# A nanobody against an Agenet domain, side chain by side chain

A phenylalanine sits on one strand of this target, with aliphatic side chains on neighbouring strands and charged residues around the rim. The target is an Agenet domain-containing protein from flowering plants (Mesangiospermae), and the binder is a 120-residue nanobody. Every structure and binding effect described here is a model prediction, not an experimental result.

Target sequence: MGFSRGDLVEVVSKEDGFLGSYYEAIVVCQPLKKDYIVQYKTLLKDDQSDPLTEFVTHSELRPVPPEIPVSRFNLNDQVDAFGNDGWWVGRITGKIGSRYFVYFECSGDECGYFISDLRVHQDWIDGKWVCSK

Starting nanobody: QVQLVETGGGLVQAGGSLRLSCAASGNTSGILLMGWFRQAPGKQRELVAAINNDGKTRYADSVKGRFTISRDNTKGSVYLQMNSLKPEDTAVYYCAAFDVGDVDDSEIYWGRGTQVTVSS

Modelled complex:
């Protein structure tokens, strides 16, 4: 339905350069029914002085997804990889030692991650969490 | 306390332009975000444009490409350049300032509003 002051949320960005990402934030207030102000937990202003604060719409917010514990990921599993203060949607392409390699379709990059920096990808659709299989 | 005063409203023909100004006075040191909102008769107040503490802007879909928000960092003033005005833009326009220093201490300040009327 809605979010309240103090709620921990993820911002689902529609901006260029941030497509396919989720950034944790705290709801500061709700100036209008469908508009929120959030303060990011780790994302900073361009000059790096303070946490970034933004106006967002309800459609750009989701709850923090529930943890889904896994002991491993398989080839082609869809995951979120934590980097640059946010979660980025990608797909497992391999594993070398303890590092999983993740391909990011939006950027074309492929990077290695420890399992502790990965989570099962989930979508927030019509108020429900949906896992991709 | 922060006081906001809007100026620049008025009557304009469709296709015309107006520039709104919002002057902030009082203790403005904590103001991180500013924006313009509007309310047409019989409608709910809606966001028109906002500018955050990093200078990044946001616009309602209905005004993208026609309206530009800007901020004078030295004066704490915010402006709205409105081009290609349509009768649908007719509304009272409100300046808002948000003291968002801490989640528990946030405050919202609203101006008294300025009327914009776009005639066909």
């Amino acid at each position: 339905m809605g979010f309240s002051r103090g709620d921990l949320v993820e911002v689902v960005s529609k901006e260029d350069g941030f497509l396919g990402s989720y950034y944790e934030a705290i709801v500061v207030c709700q100036p209008l029914k469908k508009d929120y102000i959030v303060q990011y937990k780790t994302l900073l202003k361009d000059d790096q002085s303070d946490p970034l604060t933004e106006f967002v719409t309800h459609s750009e917010l989701r709850p923090v997804p529930p943890e889904i514990p896994v002991s491993r990921f398989n080839l082609n599993d869809q995951v979120d990889a934590f980097g640059n203060d946010g979660w980025w949607v990608g797909r497992i392409t391999g594993k070398i030692g303890s590092r999983y390699f993740v391909y990011f379709e939006c950027s074309g990059d492929e990077c290695g991650y420890f399992i502790s920096d990965l989570r099962v990808h989930q979508d927030w659709i019509d108020g429900k969490w949906v896992c991709s299989k | 306390q922060v006081q906001l005063v809007e100026t620049g409203g008025g009557l304009v023909q469709a296709g015309g332009s107006l520039r709104l100004s919002c002057a902030a006075s009082g203790n403005t040191s904590g103001i991180l975000l500013m924006g313009w909102f509007r309310q047409a008769p019989g409608k709910q107040r809606e966001l028109v444009a906002a500018i955050n503490n990093d200078g990044k802007t946001r616009y309602a879909d209905s005004v993208k490409g026609r309206f530009t928000i800007s901020r004078d960092n030295t004066k704490g003033s915010v402006y709205l350049q409105m081009n290609s005005l349509k009768p649908e833009d007719t509304a009272v326009y409100y300046c808002a300032a948000f003291d968002v220093g801490d989640v528990d201490d946030s405050e919202i300040y609203w101006g008294r509003g300025t009327q914009v009327t776009v005639s066909s």

Numbering runs sequentially along each chain, with no antibody scheme. Replacements are always in the binder, and each round is compared with the template, the best design so far.

At the start, that phenylalanine, the target's F55, meets the binder's L33, F37, L47 and R58. CDR2 lies along the target's T53 to F55 strand and reaches K45, while CDR3 covers the target's V28, P31 and I37 and extends to R5.

## CDR2 and the target strand

What do N52->F/V103->I do? Computed binding goes down. In the template, the binder's N52 hydrogen-bonds to the backbone of the target's T53, and V103 holds the target's R5 through packing and a backbone hydrogen bond. The variant has no reliable pose to inspect. Phenylalanine cannot make asparagine's side-chain hydrogen bond, a plausible cost, though the isoleucine may also matter.

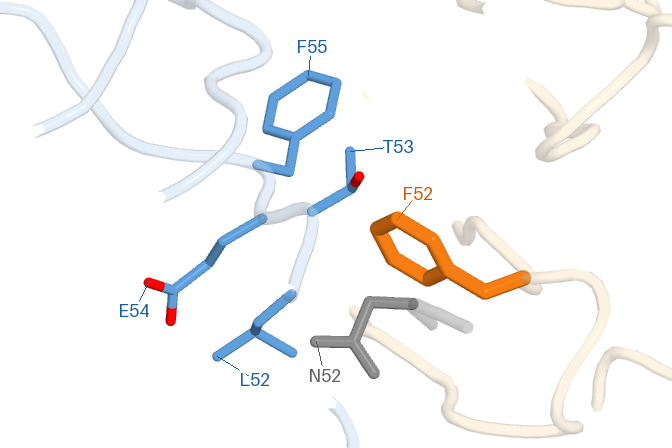
N52->F near the target's T53, E54 and F55, with the old side chain gray, the new one orange and target residues blue. These views use one predicted model apiece and draw its polar contacts as dashes; some don't hold up in repeat predictions, and the text doesn't count them.

How about D54->A/K56->R? The rank is about the same, and the template stays. The binder's D54 packs against the target's K45 and hydrogen-bonds to the backbone of D46, but sits near D46's like charge. Alanine gives up both the bond and the repulsion. The binder's new R56 reaches the target's L52 and forms a salt bridge with E54, while binder L33 slips off E54. Gains and losses may cancel.

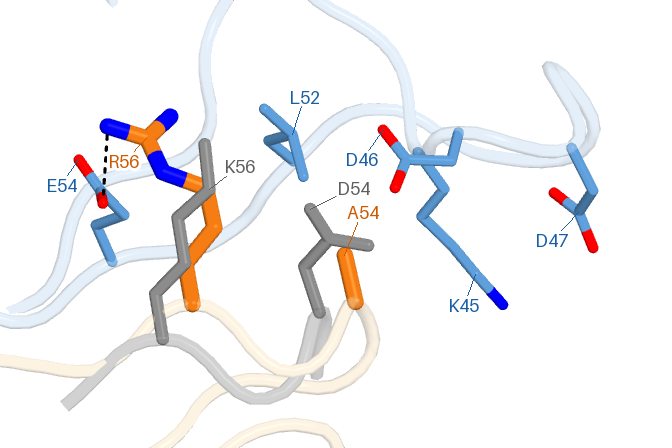
D54->A/K56->R beside the target's K45, D46, L52 and E54.

What happens with N52->R/R58->Q? The result is a poorer predicted binder, which the model cannot place with confidence. In the template, the binder's R58 packs on the target's F55, hydrogen-bonds to its backbone and pairs with E60. Neutral glutamine cannot form that salt bridge, and the asparagine that bonds to the target's T53 is gone too. Either loss could be responsible.

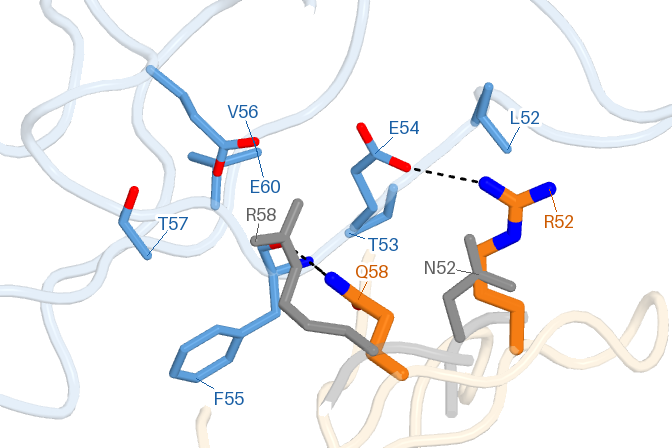
N52->R/R58->Q along the target's T53 to F55 strand and E60.

And L33->I/N53->D? This pair ranks higher and becomes the template. The binder's I33 keeps the target's T53 and E54 and trades F55 for I37. Binder position 53, which only packed against the target's K45, now forms a salt bridge with it, and binder D54 no longer crowds the target's acidic D46. In CDR3, G101 gains a backbone hydrogen bond to the target's Q39, and V103 settles against I26 and V28. Better charge matching and packing may both contribute.

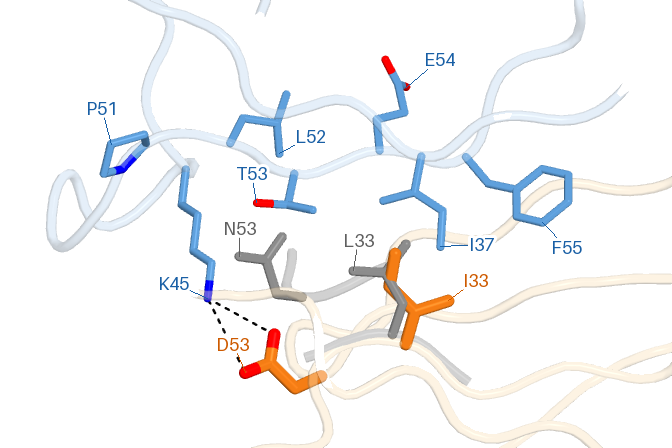
L33->I/N53->D with the target's I37, K45, T53 and F55.

## Around F55 and the charged rim

How does the interface take R58->Y/F98->I/G101->S? Computed binding falls sharply. Tyrosine still rests on the target's F55 but has neither the backbone hydrogen bond nor the E60 salt bridge. The binder's F98 covered the target's P31 and I37, whereas the smaller isoleucine only grazes C29 and I37. Serine loses the bond to the target's Q39, and binder V100 and V103 shed contacts too. The damage is too widespread to pin on one replacement.

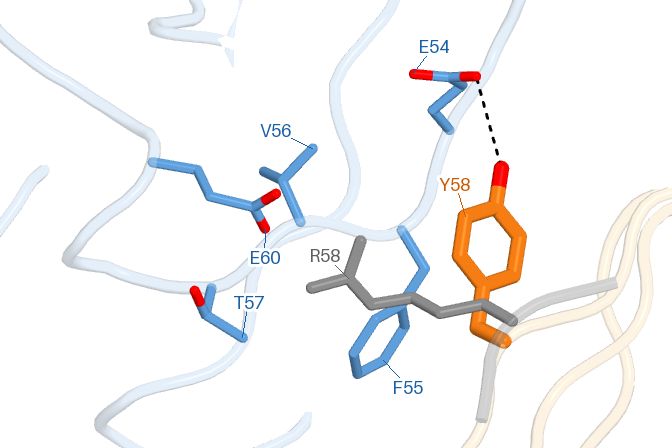
R58->Y beside the target's F55 and E60.

What comes of D54->S/K56->R/D102->Q? The calculation sees little difference, so the template is retained. Binder positions 54 and 102 only brush the target's K45 and V28, before and after. The binder's K56 already pairs with the target's E54 in this template, and arginine keeps that bridge while adding contact with L52. Binder A50 also meets the target's F55. These added contacts bring no evident gain.

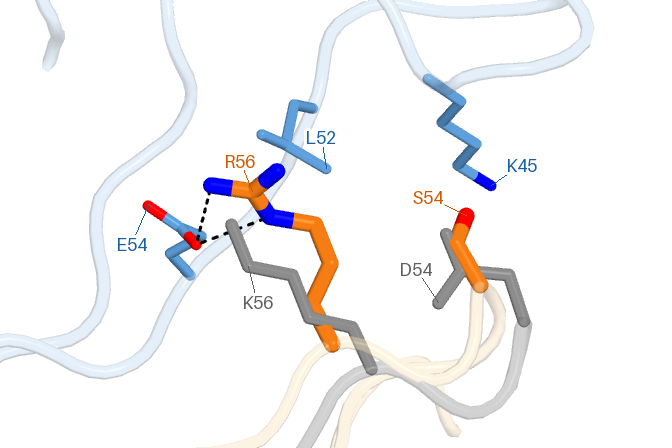
D54->S/K56->R near the target's K45, L52 and E54.

What about K56->R/G101->R? The calculation favors the pair, and both are carried forward. The binder's R56 lies against the target's L52, here without the E54 salt bridge. Binder R101 keeps the backbone bond to the target's Q39 and adds a salt bridge with D50, despite approaching the positive K45. Since K56->R has appeared in two level rounds, R101 is the likelier contributor, although it is not tested alone.

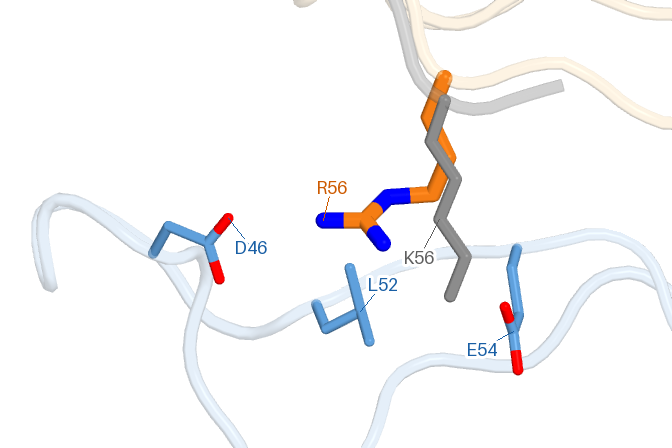
K56->R with the target's D46, L52 and E54.

Do R58->K/I108->S shift the balance? The rank holds roughly level, and neither is adopted. Lysine preserves the packing on the target's F55 and the salt bridge with E60, but drops the backbone hydrogen bond. Serine gives up isoleucine's packing on the target's C29 and P31, leaving a faint touch on C29. Neither that bond nor that packing appears essential here.

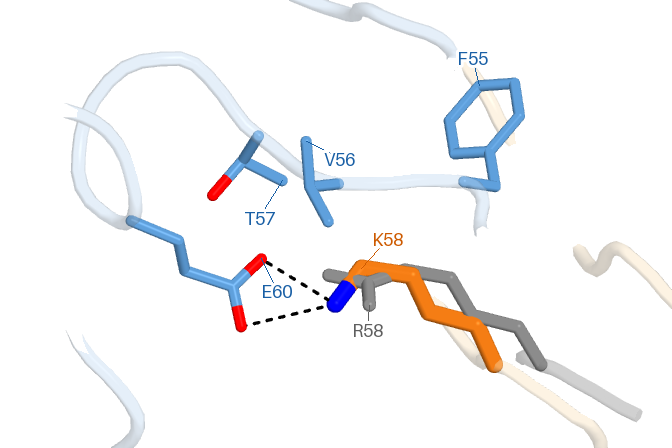
R58->K next to the target's F55 and E60.

What follows from D54->N/S106->D? The design is far less likely to bind, by the model. Yet asparagine turns a marginal contact into packing on the target's K45, D46 and L52, with hydrogen bonds to D46. Aspartate swaps serine's hydrogen bond to the target's R5 for a salt bridge. The binder's V103 does leave the target's I26, and I108 leaves C29, but the contacts do not readily explain so large a drop.

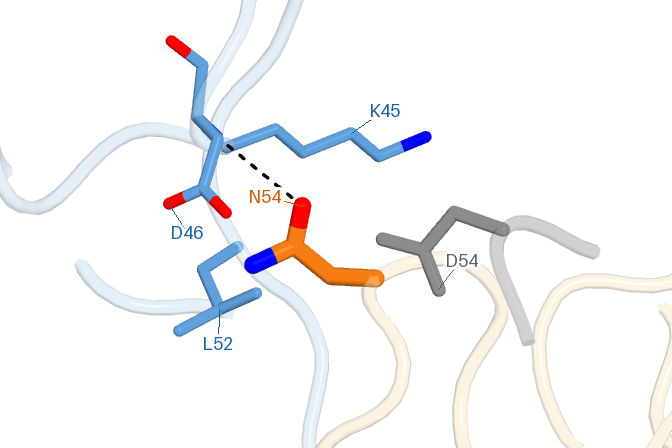
D54->N among the target's K45, D46 and L52.

Where do R58->P/F98->Y lead? Computed binding goes down steeply, and no dependable pose emerges. Proline has neither the reach nor the charge that let arginine span the target's F55 and E60, and it may distort the binder's own strand. Tyrosine adds a hydroxyl to a ring that sat against the target's nonpolar P31, I37 and F55. Both are plausible liabilities.

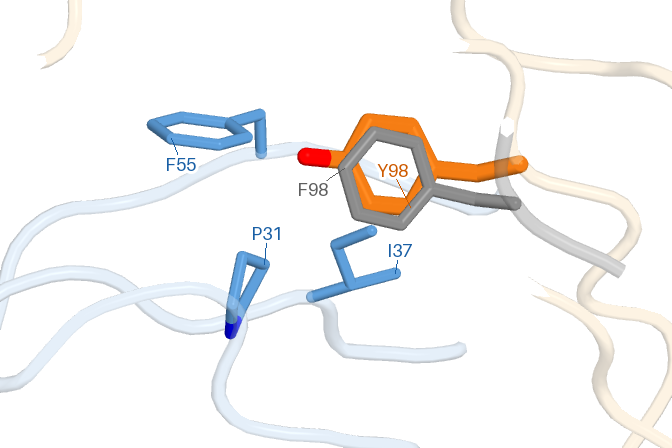
F98->Y with the target's P31, I37 and F55.

## CDR1 and the adjoining loops

How do I33->Y/S106->R fare? They rank lower. Tyrosine retains isoleucine's contacts with the target's I37 and T53, adds E54 and F55, and hydrogen-bonds to the F55 backbone. Arginine packs on the target's R5 and V28, but puts a positive charge beside R5, where serine made a hydrogen bond. The binder's D54 again nears the target's D46, R101 loses the target's Q39, and V103 loses I26. Repulsion and a shifted CDR3 may outweigh the tyrosine's gains.

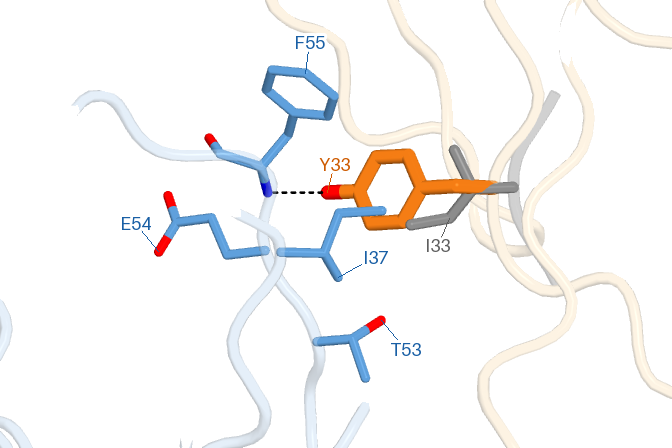
I33->Y against the target's I37, T53, E54 and F55.

What is the effect of T28->I/D54->V/R58->K? The trio makes a better predicted binder and becomes the template. Binder position 28 has no stable target contact with either residue. Valine packs against the target's K45, which aspartate only skimmed, and removes an acid from the neighbourhood of D46. Lysine holds the target's F55 and E60 without the backbone bond, and binder R56 gains packing on the target's E54. Valine against lysine's aliphatic stem is an appealing explanation, but the round does not isolate it.

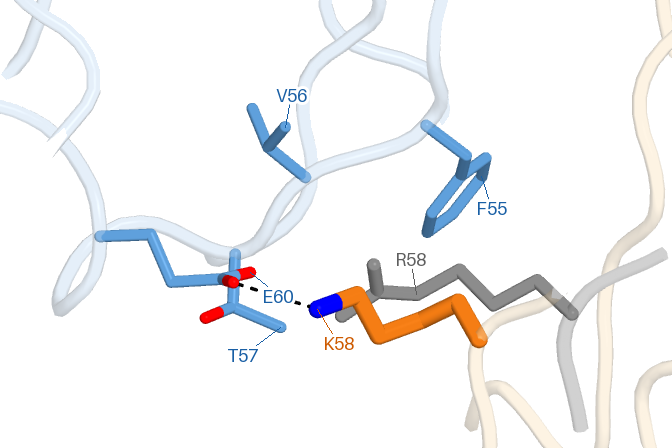
R58->K alongside the target's F55 and E60.

What does the model make of L32->K/N52->R? It strongly disfavors them. Binder position 32 still packs on the target's T53. Arginine exchanges asparagine's hydrogen bond to the T53 backbone for a salt bridge with the target's E54, while binder R56 loses its packing on L52 and E54. Binder V100 moves from the target's I37 to T53. The long arginine seems to displace its neighbour, and every round that replaces the binder's N52 has ranked lower, always with another edit present.

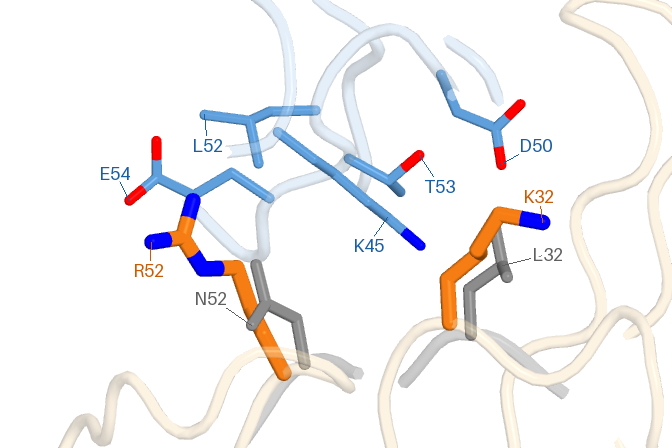
L32->K/N52->R near the target's L52, T53 and E54.

## CDR3 and the nonpolar patch

What do V54->D/F98->I bring? Computed binding drops a long way. Aspartate hardly reaches the target's K45, where valine packed, and isoleucine keeps the target's I37 but lets go of P31. The binder's R56 switches from the target's E54 to D46, and I33 loses the target's F55. Earlier templates carried this aspartate, so the size of the fall suggests that losing the ring matters as well.

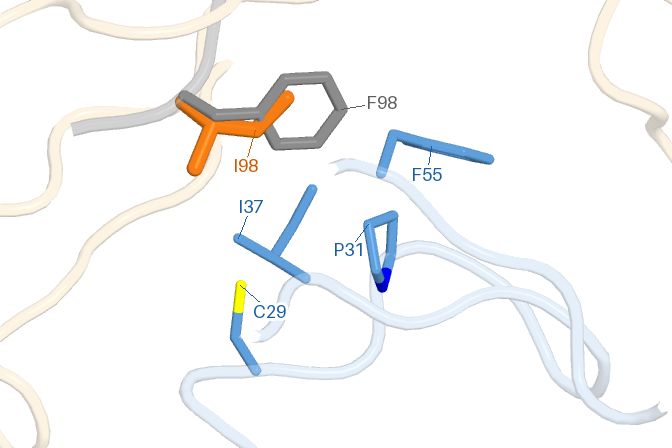
F98->I by the target's C29, P31, I37 and F55.

And L32->A/D104->E/E107->K? The variant ranks lower. Alanine still contacts the target's T53, binder position 104 remains at the fringe of the target's R5, and position 107 makes no lasting contact either way. The binder's V100 and S106 even gain contacts, with the target's T53 and V28 respectively. The contact pattern offers no clear reason for the decline.

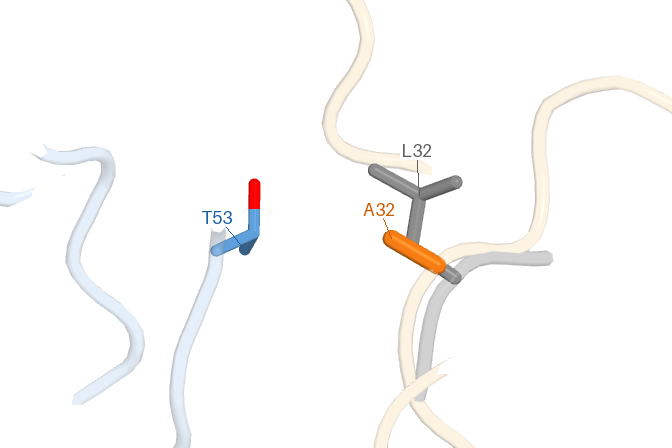
L32->A beside the target's T53.

How do F98->Y/I108->P compare? This design is less likely to bind, by the model. Tyrosine covers the target's P31 and I37 as phenylalanine did, but proline loses isoleucine's contact with P31. The binder's V100 and V103 come off the target's I37 and I26, and R56 stops packing on E54. Serine at 108 was tolerated earlier, so proline's backbone constraint or tyrosine's hydroxyl may matter more than the missing isoleucine.

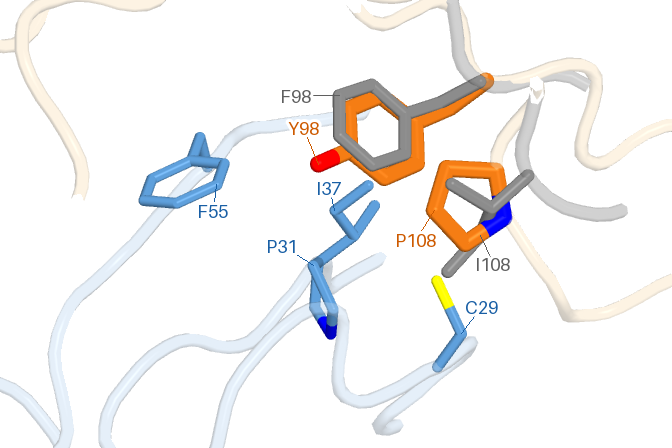
F98->Y/I108->P over the target's C29, P31, I37 and F55.

## The whole interface

The best design carries T28->I/L33->I/N53->D/D54->V/K56->R/R58->K/G101->R. It ranks far above the starting nanobody, and its interface is predicted with confidence.

Final nanobody: QVQLVETGGGLVQAGGSLRLSCAASGNISGILIMGWFRQAPGKQRELVAAINDVGRTKYADSVKGRFTISRDNTKGSVYLQMNSLKPEDTAVYYCAAFDVRDVDDSEIYWGRGTQVTVSS

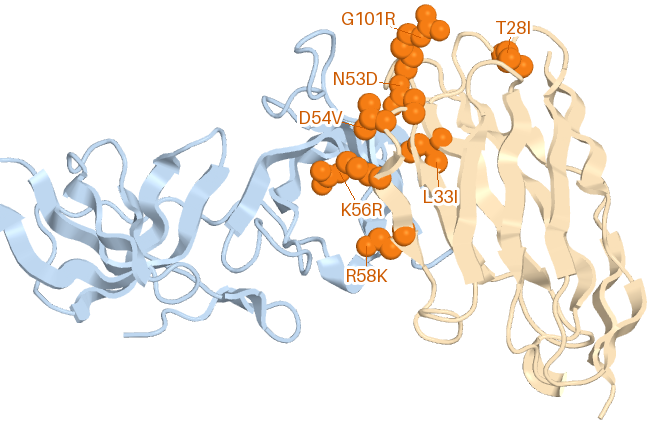
The final complex, with the target pale blue, the binder pale orange and side chains that differ from the start as orange spheres.

The predictions favor a nonpolar centre. The binder's I33, F37, L47 and A50 surround the target's F55, and binder F98 covers the target's P31 and I37. The binder's V100 and V103 extend that cover to the target's V28 and I26.

At the rim, they favor matched charges: an acid at binder 53 for the target's K45, arginine at 56 for E54, and lysine or arginine at 58 for E60. The preferred design also has valine at binder 54 against the target's K45 and arginine at 101, whose backbone bonds to Q39. Small polar residues make the other links, binder N52 to the target's T53 backbone and binder S106 to R5.

The calculations disfavor designs with a bulky residue at binder 52, no positive charge at 58, isoleucine or tyrosine at 98, either charge at 106, or proline at 108. These are all inferences from combined replacements. Above all, the predictions give little reward for a new salt bridge or hydrogen bond when it comes with a loss of CDR3's nonpolar packing.